The starting design was a nanobody of 122 residues, modelled with all three of its CDR loops against a largely helical face of the phosphocarrier protein HPr from a Planctomycetota bacterium. Everything that follows about structure and binding was computed rather than measured, and may be mistaken.

The target sequence: MELRRTVHVVNEQGLHARPCHAVVAMALEYLAELSVCHGEYQVNGKSILSLMTLNAPQGTELLLVASGADAAQLLDVLEDLFRAGFAIGES

The starting nanobody: EVQLQASGGGFVQPGGSLRLSCAASGSTDIRSVVGWFRQAPGKEREFVSAIISGTKIKSYYADSVKGRFTISRDNSKNTVYLQMNSLRAEDTATYYCAPAYLYGGSWYAIYWGQGTQVTVSS

Co-folded model of the target and the binder:
Amino acid sequence: MELRRTVHVVNEQGLHARPCHAVVAMALEYLAELSVCHGEYQVNGKSILSLMTLNAPQGTELLLVASGADAAQLLDVLEDLFRAGFAIGES
Amino acid sequence: EVQLQASGGGFVQPGGSLRLSCAASGSTDIRSVVGWFRQAPGKEREFVSAIISGTKIKSYYADSVKGRFTISRDNSKNTVYLQMNSLRAEDTATYYCAPAYLYGGSWYAIYWGQGTQVTVSS
Repeated sequence: MELRRTVHVVNEQGLHARPCHAVVAMALEYLAELSVCHGEYQVNGKSILSLMTLNAPQGTELLLVASGADAAQLLDVLEDLFRAGFAIGES
Repeated sequence: EVQLQASGGGFVQPGGSLRLSCAASGSTDIRSVVGWFRQAPGKEREFVSAIISGTKIKSYYADSVKGRFTISRDNSKNTVYLQMNSLRAEDTATYYCAPAYLYGGSWYAIYWGQGTQVTVSS
């Protein structure tokens, strides 16, 4: 069953290397497949290089598409990451 | 944003046990990824334990607590627990729970809530 979740890029520098690394690190902990879509452009959400090709600036709306037994849980954690703007620095 | 509250801290003797609780406030669901972190006076915050609740539950522990601490989740109570056994003086710290994520092999909290004090002293 395929699940979908809309997210927004809220951090000022957009979906650059560090956010892409965070997305992949978390996605690899789940069995679900993940795709990230910007309009008709779709990339593998478990590939840092693929995610970087989105080059999504602040304000971009992206669609997360996941399928697999833990797809809902994966989408929840990614939604939290996007909503927080990938705040990295304070552990 | 999700607000998680740590509770259950207290005073305990070395070798003792304590169980901390992490619950989401209000009607908010606790997240599938929850981490425990701690900060001793004058030290940096450090990772303690994390739980990922996907198809299978995965638990992660800092080397300093492996074999002594157990993280668990009770979905019926919307709560994550940290069972701390064989406590030592160096475990004295304020303990925080938070939604967490993994980056570069390290665990990070998305935000910090109010912590609970654990004091281990003879």

Residues are numbered sequentially along each chain, not by an antibody scheme. In CDR1, Arg31, Ser32 and Val33 met a stretch of the target running across Met26, Tyr30, Gln73, Val77 and Asp80. In CDR2, Ile52 rested on target Glu29 and Tyr30, Thr55 reached the loops around target Asp70, and Lys58 joined the framework's Tyr60 in engaging target Glu29. CDR3 laid Tyr101, Leu102 and Tyr103 along the helix carrying target His21 through Glu29, and out to target Ile88. Each round made a replacement in the nanobody and compared the result with the incumbent, the best design up to that point.

The first round tried R31K in CDR1. The arginine lay against target Asp80 and formed a salt bridge with it, but also came near the like charge of target Arg83. The calculation had no real preference between the two designs. Lysine kept no lasting contact, and the binder's Tyr101 and Tyr103 came away from target Ile88. Losing the repulsion may have offset losing the salt bridge.

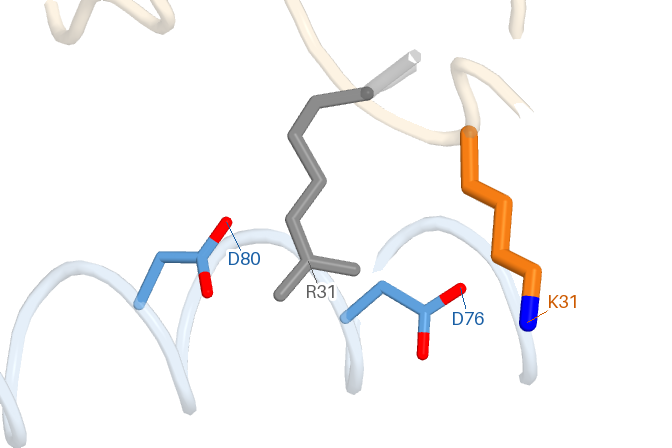
R31K near target Asp76 and Asp80, with the old side chain gray, the new one orange and target residues blue. Only one of the repeated predictions is pictured each time, with dashes for its possible hydrogen bonds; the text counts only contacts that most of the models share.

Round two made Y103V in CDR3, where the tyrosine covered target His21, Ala22 and Ile88. Predicted binding stayed about level. Valine retained only the contact with Ala22, which suggested that the ring's longer reach was contributing little.

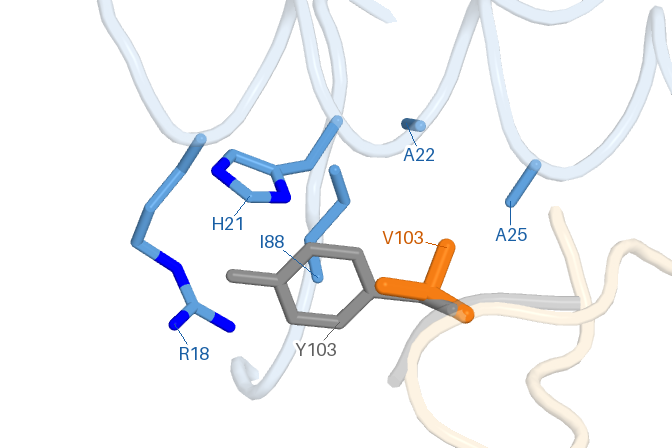
Y103V with target Arg18, His21, Ala22, Ala25 and Ile88.

Next came S53G in CDR2, at a serine that only brushed target Gln73. This was expected neither to help nor to hurt. Glycine remained at the fringe of target Tyr30 and Gln73, so there had probably been little to lose.

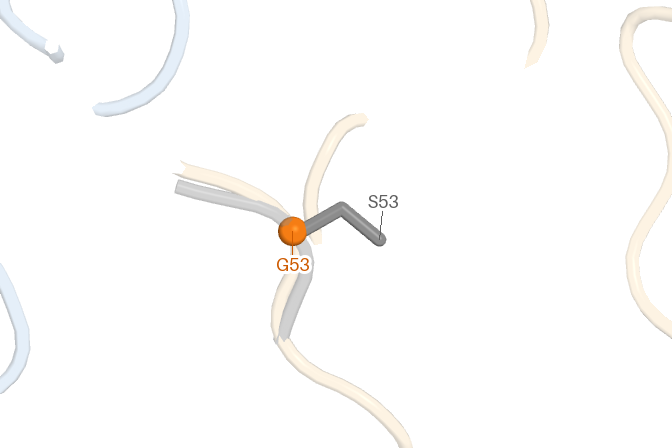
S53G, with no target residue close enough to be drawn.

Round four tested S32N in CDR1. The serine hydrogen-bonded to target Tyr30 and to the backbone of target Gln73, and sat against that glutamine. The replacement came out roughly even with the incumbent. However, the variant could not be placed on the target with confidence, so the tie said little about whether asparagine could make the same bonds.

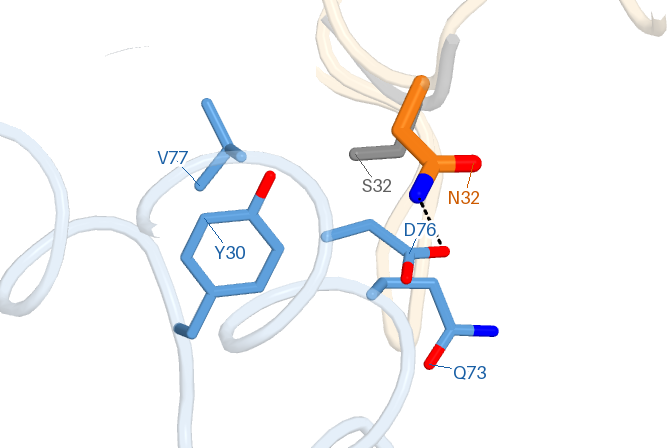
S32N with target Tyr30, Gln73, Asp76 and Val77.

With Y103P, round five returned to the tyrosine lying over target His21, Ala22 and Ile88. The calculation disfavored it, and no reliable binding pose emerged. Since valine had been tolerated, loss of the aromatic ring was an unlikely explanation. Proline restricts the backbone and has no amide hydrogen, and either feature may have disturbed the loop here.

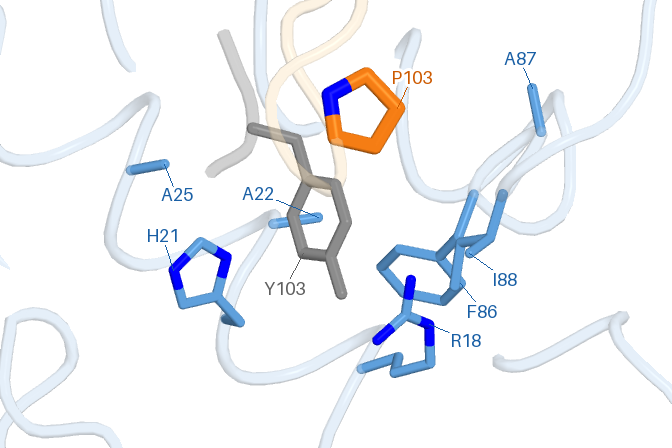
Y103P with target residues including His21, Ala22 and Ile88.

In round six, S32G removed the side chain that bonded to target Tyr30 and Gln73. This was expected to hurt, and the model left the binder's placement uncertain. Glycine offers no hydroxyl and makes a loop more flexible, so CDR1 may have lost both a foothold and some of its shape.

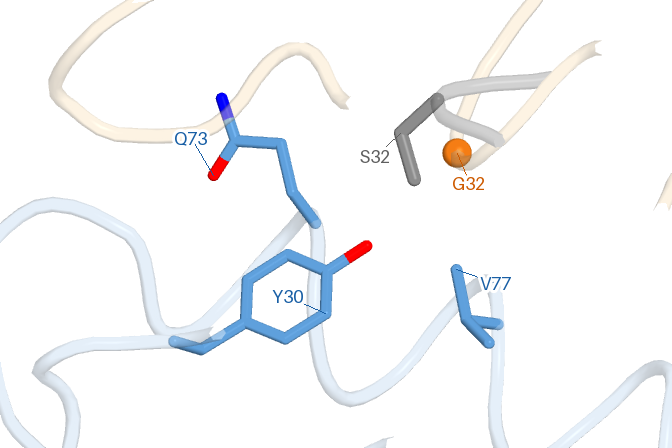
S32G with target Tyr30, Gln73 and Val77.

Round seven brought T55L in CDR2. The threonine nestled against target Leu31, Ala69 and Asp70, hydrogen-bonding to the aspartate through both its side chain and its backbone. The calculation was essentially indifferent. It produced no trustworthy pose either, leaving open how the longer, nonpolar leucine would fit.

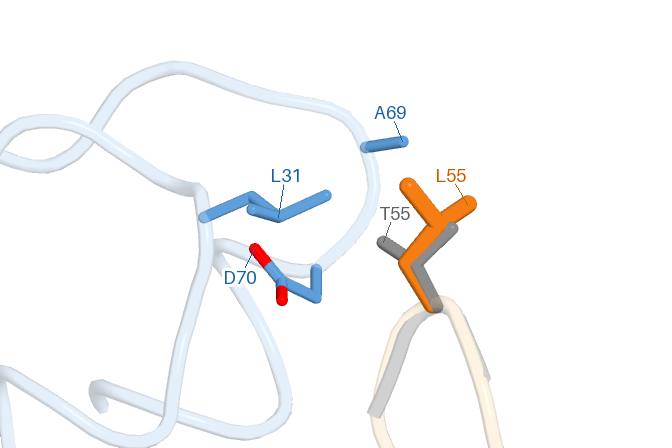
T55L with target Leu31, Ala69 and Asp70.

Round eight put S32D at the serine held by target Tyr30 and Gln73. The replacement was disfavored by the calculation. There was no dependable pose to inspect, but charge offered a plausible reason: asparagine, of similar size, had been neutral in effect, and aspartate would bring a negative charge toward a surface already bearing target Asp76 and Asp80.

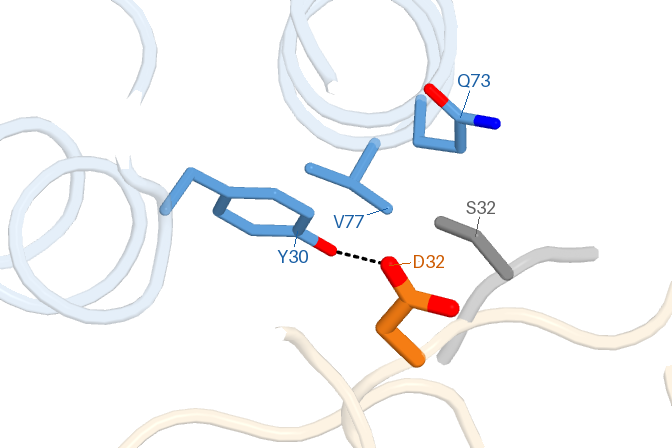
S32D with target Tyr30, Gln73 and Val77.

Y108F, in round nine, altered a CDR3 tyrosine that had no persistent contact with the target. Little change in binding was predicted. Phenylalanine did settle against target Gly89, but this peripheral contact apparently added little, and the starting design remained the incumbent.

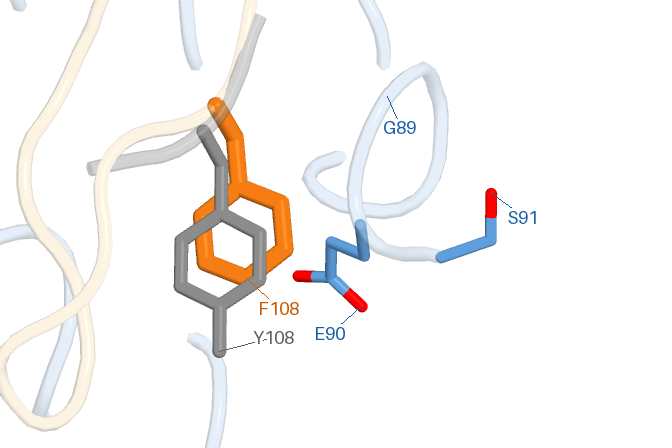
Y108F with target Gly89, Glu90 and Ser91.

Round ten tried W107F next door, at a tryptophan that likewise had no regular partner on the target. This was expected to help, and it became the incumbent. Phenylalanine made no lasting contact either, although the binder's Arg31 no longer sat close to target Arg83. The local contacts did not explain the gain; a smaller ring may have let CDR3 settle differently.

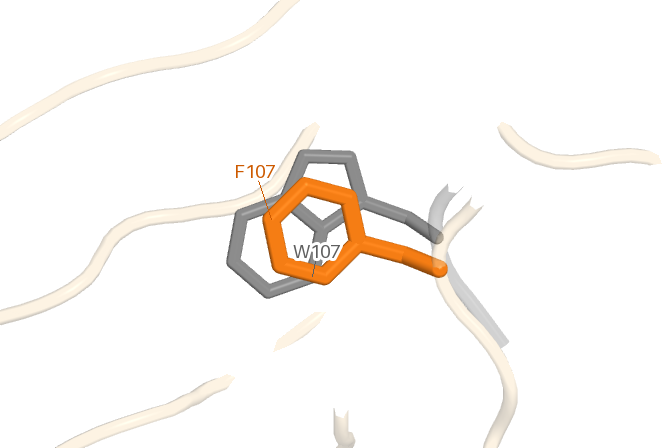
W107F, with no target residue near enough to be drawn.

On that new background, round eleven made Y101L in CDR3. The tyrosine there lay on target Ala22, Met26 and Leu81. The calculation disfavored the replacement and could not settle on a convincing pose. Leucine is hydrophobic too, but it may have been a poor substitute for a broad, flat ring on this nonpolar patch.

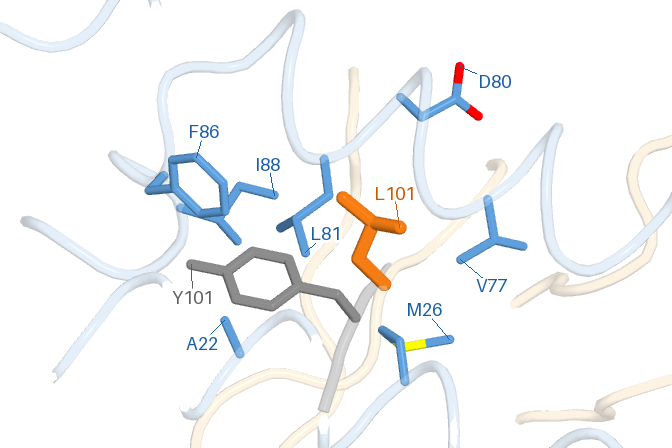
Y101L with target residues including Ala22, Met26, Leu81 and Ile88.

Round twelve introduced G54V in CDR2, where the glycine just grazed target Tyr30 and Asp70. Valine was expected to hurt binding, and the modelled arrangement was unreliable. Glycine can adopt turn conformations that a branched residue resists, so the cost may have come from loop strain or from crowding.

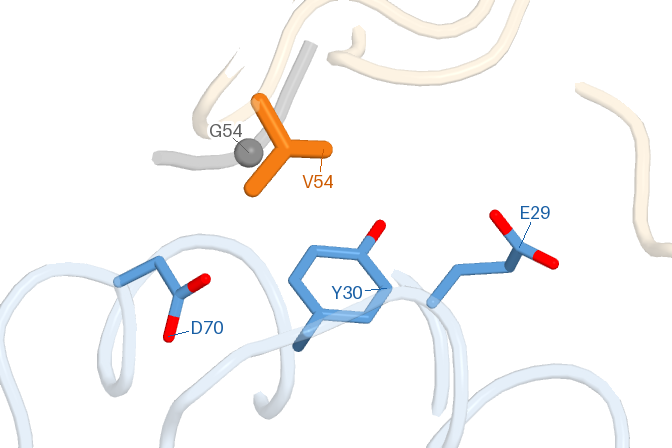
G54V with target Glu29, Tyr30 and Asp70.

Round thirteen made V33A in CDR1. In the incumbent, this valine made only glancing contact with target Met26, Tyr30 and Val77. The calculation strongly favored the replacement, and it was carried forward alongside W107F. Alanine touched the same residues just as lightly, while the binder's Ile52 gained packing on target Tyr30 and its Ile110 left target Asp80. The smaller side chain may have allowed neighboring parts of the binder to seat better, though those shifts hardly accounted for so large a gain.

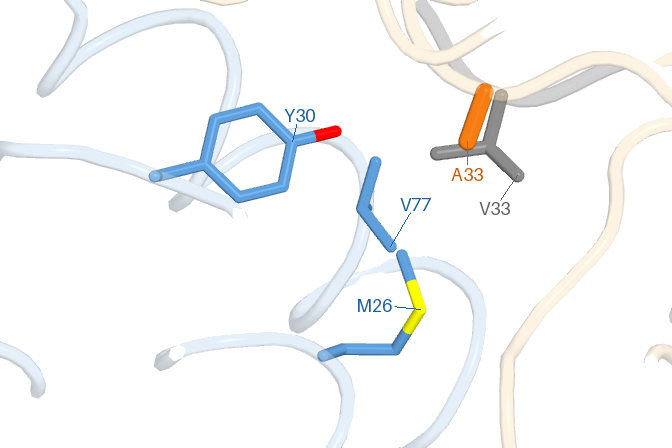
V33A with target Met26, Tyr30 and Val77.

In round fourteen, L102P replaced a CDR3 leucine resting on target Ala25 and Glu29. It was expected to help, and the incumbent now carried it too. Proline lay against target Ala25 and Met26. Farther along the loop, the binder's Ile110 returned to target Asp80, and its Tyr111 both leaned on that residue and hydrogen-bonded to its backbone. The compact ring probably suited this nonpolar stretch of helix and may have held CDR3 in a useful shape. Proline had been disfavored just one position along, so the benefit seemed specific to this backbone site.

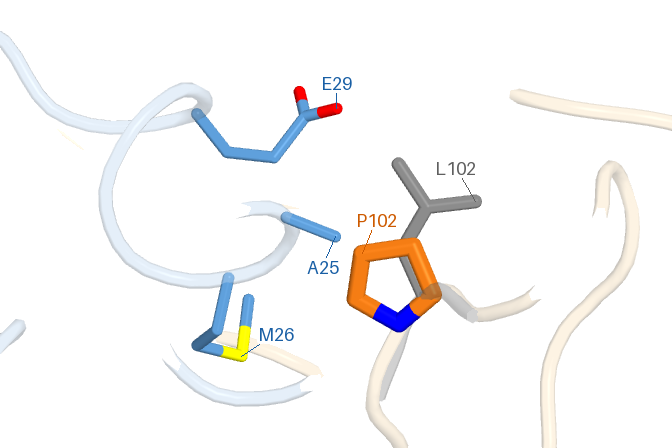
L102P with target Ala25, Met26 and Glu29.

Round fifteen tested K58A in CDR2, at the lysine that formed a salt bridge with target Glu29. This was expected to hurt badly. Alanine had no sustained contact with the target, the binder's Thr55 lost hydrogen bonds to target Asp70, and its Arg31 again approached target Arg83. The salt bridge seemed to act as an anchor, positioning the rest of CDR2 as well as supplying its own attraction.

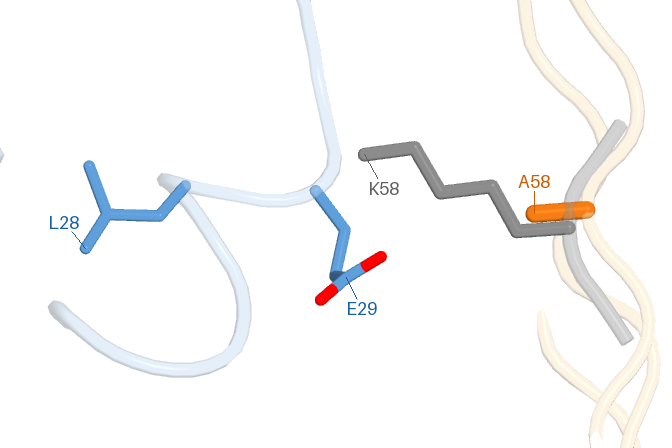
K58A with target Leu28 and Glu29.

Round sixteen revisited Y101L on the updated incumbent. The tyrosine now contacted target Ala22, Leu81 and Ile88, and hydrogen-bonded to the backbone of Ile88. Once again the calculation disfavored leucine. This time its contacts could be read: it touched target Ala22, Met26, Leu81 and Ile88, but made no hydrogen bond. The binder's Pro102 gained contact with target Glu29, while its Tyr111 lost the bond to the Asp80 backbone. The missing bonds may have mattered here, but tyrosine had also won in round eleven without bonding to Ile88, so the ring's shape probably counted as well.

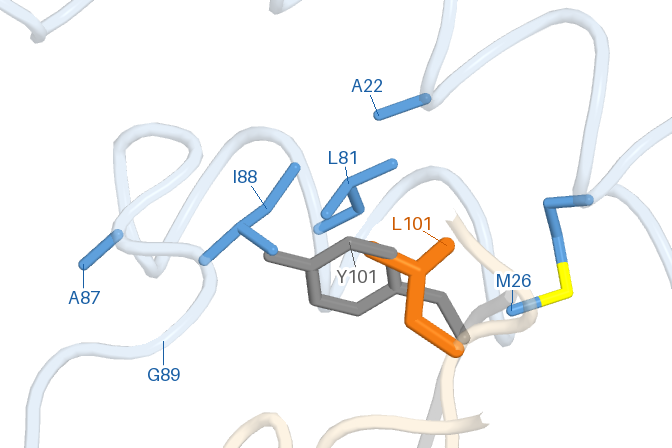
Y101L with target residues including Ala22, Met26, Leu81 and Ile88.

In round seventeen, S32T changed the serine that now hydrogen-bonded to target Tyr30 and lay against both Tyr30 and Gln73. The predicted effect was negligible, and serine stayed. Threonine preserved the hydrogen bond and the contact with Gln73, though not the packing on Tyr30. Taken with asparagine, glycine and aspartate, this suggested a preference for a small, uncharged polar side chain.

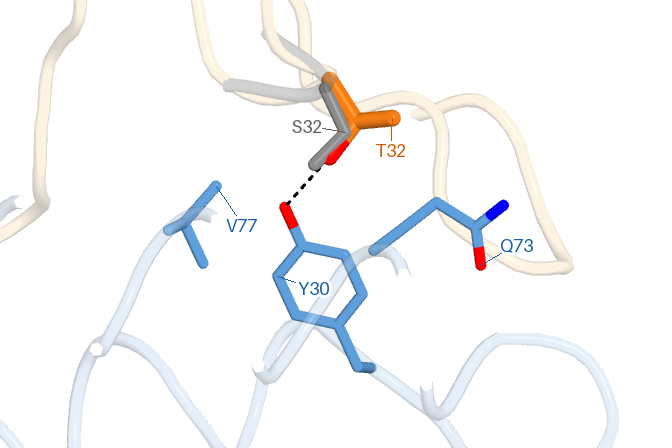
S32T with target Tyr30, Gln73 and Val77.

Round eighteen tried A100L in CDR3, at an alanine that scarcely reached target Met26. The replacement was heavily disfavored by the calculation, and no credible pose was found. Light contact evidently need not mean spare room. Leucine may have crowded the base of the binder's own loop, although nothing in the contacts could confirm that.

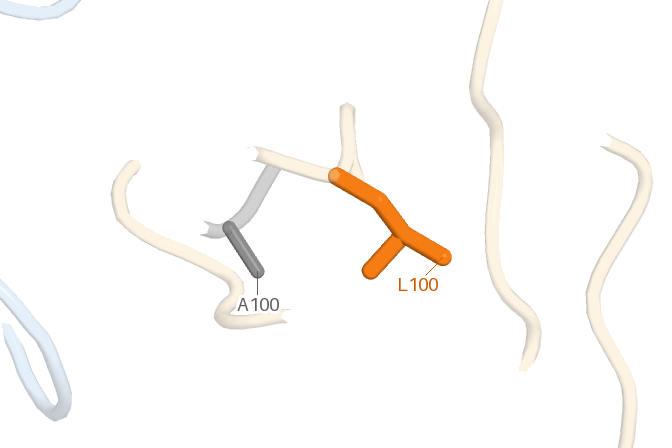
A100L, with no target residue within drawing range.

Round nineteen made T55V in CDR2. At this stage the threonine touched target Leu31 and hydrogen-bonded to target Asp70 through its side chain and its backbone. The calculation favored valine, and it was kept. The backbone bond survived, and the side chain now fitted against target Leu31, Ala69 and Asp70. Valine has nearly threonine's shape, with a methyl in place of the hydroxyl, so better nonpolar packing seemed to outweigh the lost bond. Leucine had brought no gain on the starting design, hinting that the compact shape mattered along with hydrophobicity.

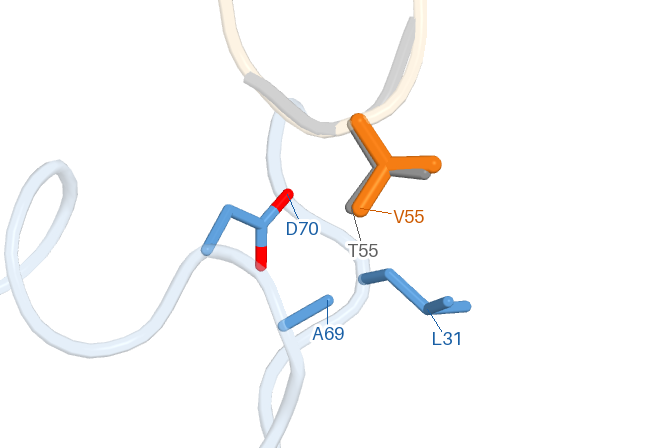
T55V with target Leu31, Ala69 and Asp70.

That design was the best overall. It combined V33A, T55V, L102P and W107F, had a confidently modelled interface, and was predicted to bind far better than the starting nanobody.

Its sequence: EVQLQASGGGFVQPGGSLRLSCAASGSTDIRSAVGWFRQAPGKEREFVSAIISGVKIKSYYADSVKGRFTISRDNSKNTVYLQMNSLRAEDTATYYCAPAYPYGGSFYAIYWGQGTQVTVSS

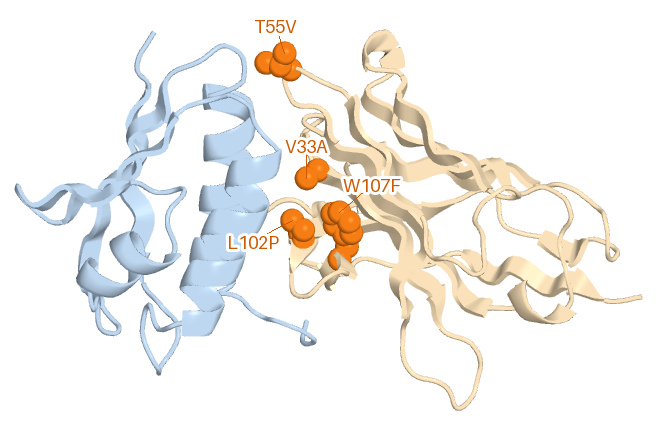
The whole final complex, with the target pale blue, the binder pale orange and the side chains that differ from the start as orange spheres.

For this face of HPr, the predictions favored a positive charge at binder position 58 to pair with target Glu29, and a tyrosine at 101 spanning target Ala22, Leu81 and Ile88. Around those anchors they favored compact nonpolar side chains: alanine at 33 and proline at 102 against target Met26, and valine at 55 against target Leu31 and Ala69, with its backbone still bonded to Asp70. Binder position 32 suited serine or threonine, offering a hydroxyl to target Tyr30. Phenylalanine was preferred to tryptophan at 107, for reasons that remained unclear. The binder's Ile52, Tyr60, Ile110 and Tyr111 also contributed contacts but were never varied, while its positions 31, 53, 103 and 108 each tolerated a change.

The predictions argued against removing the binder's Lys58, trading its Tyr101 for leucine, putting glycine or aspartate at 32, placing proline at 103, or adding bulk at Gly54 and Ala100. On the whole, they favored keeping the anchors intact and fitting small side chains closely around them.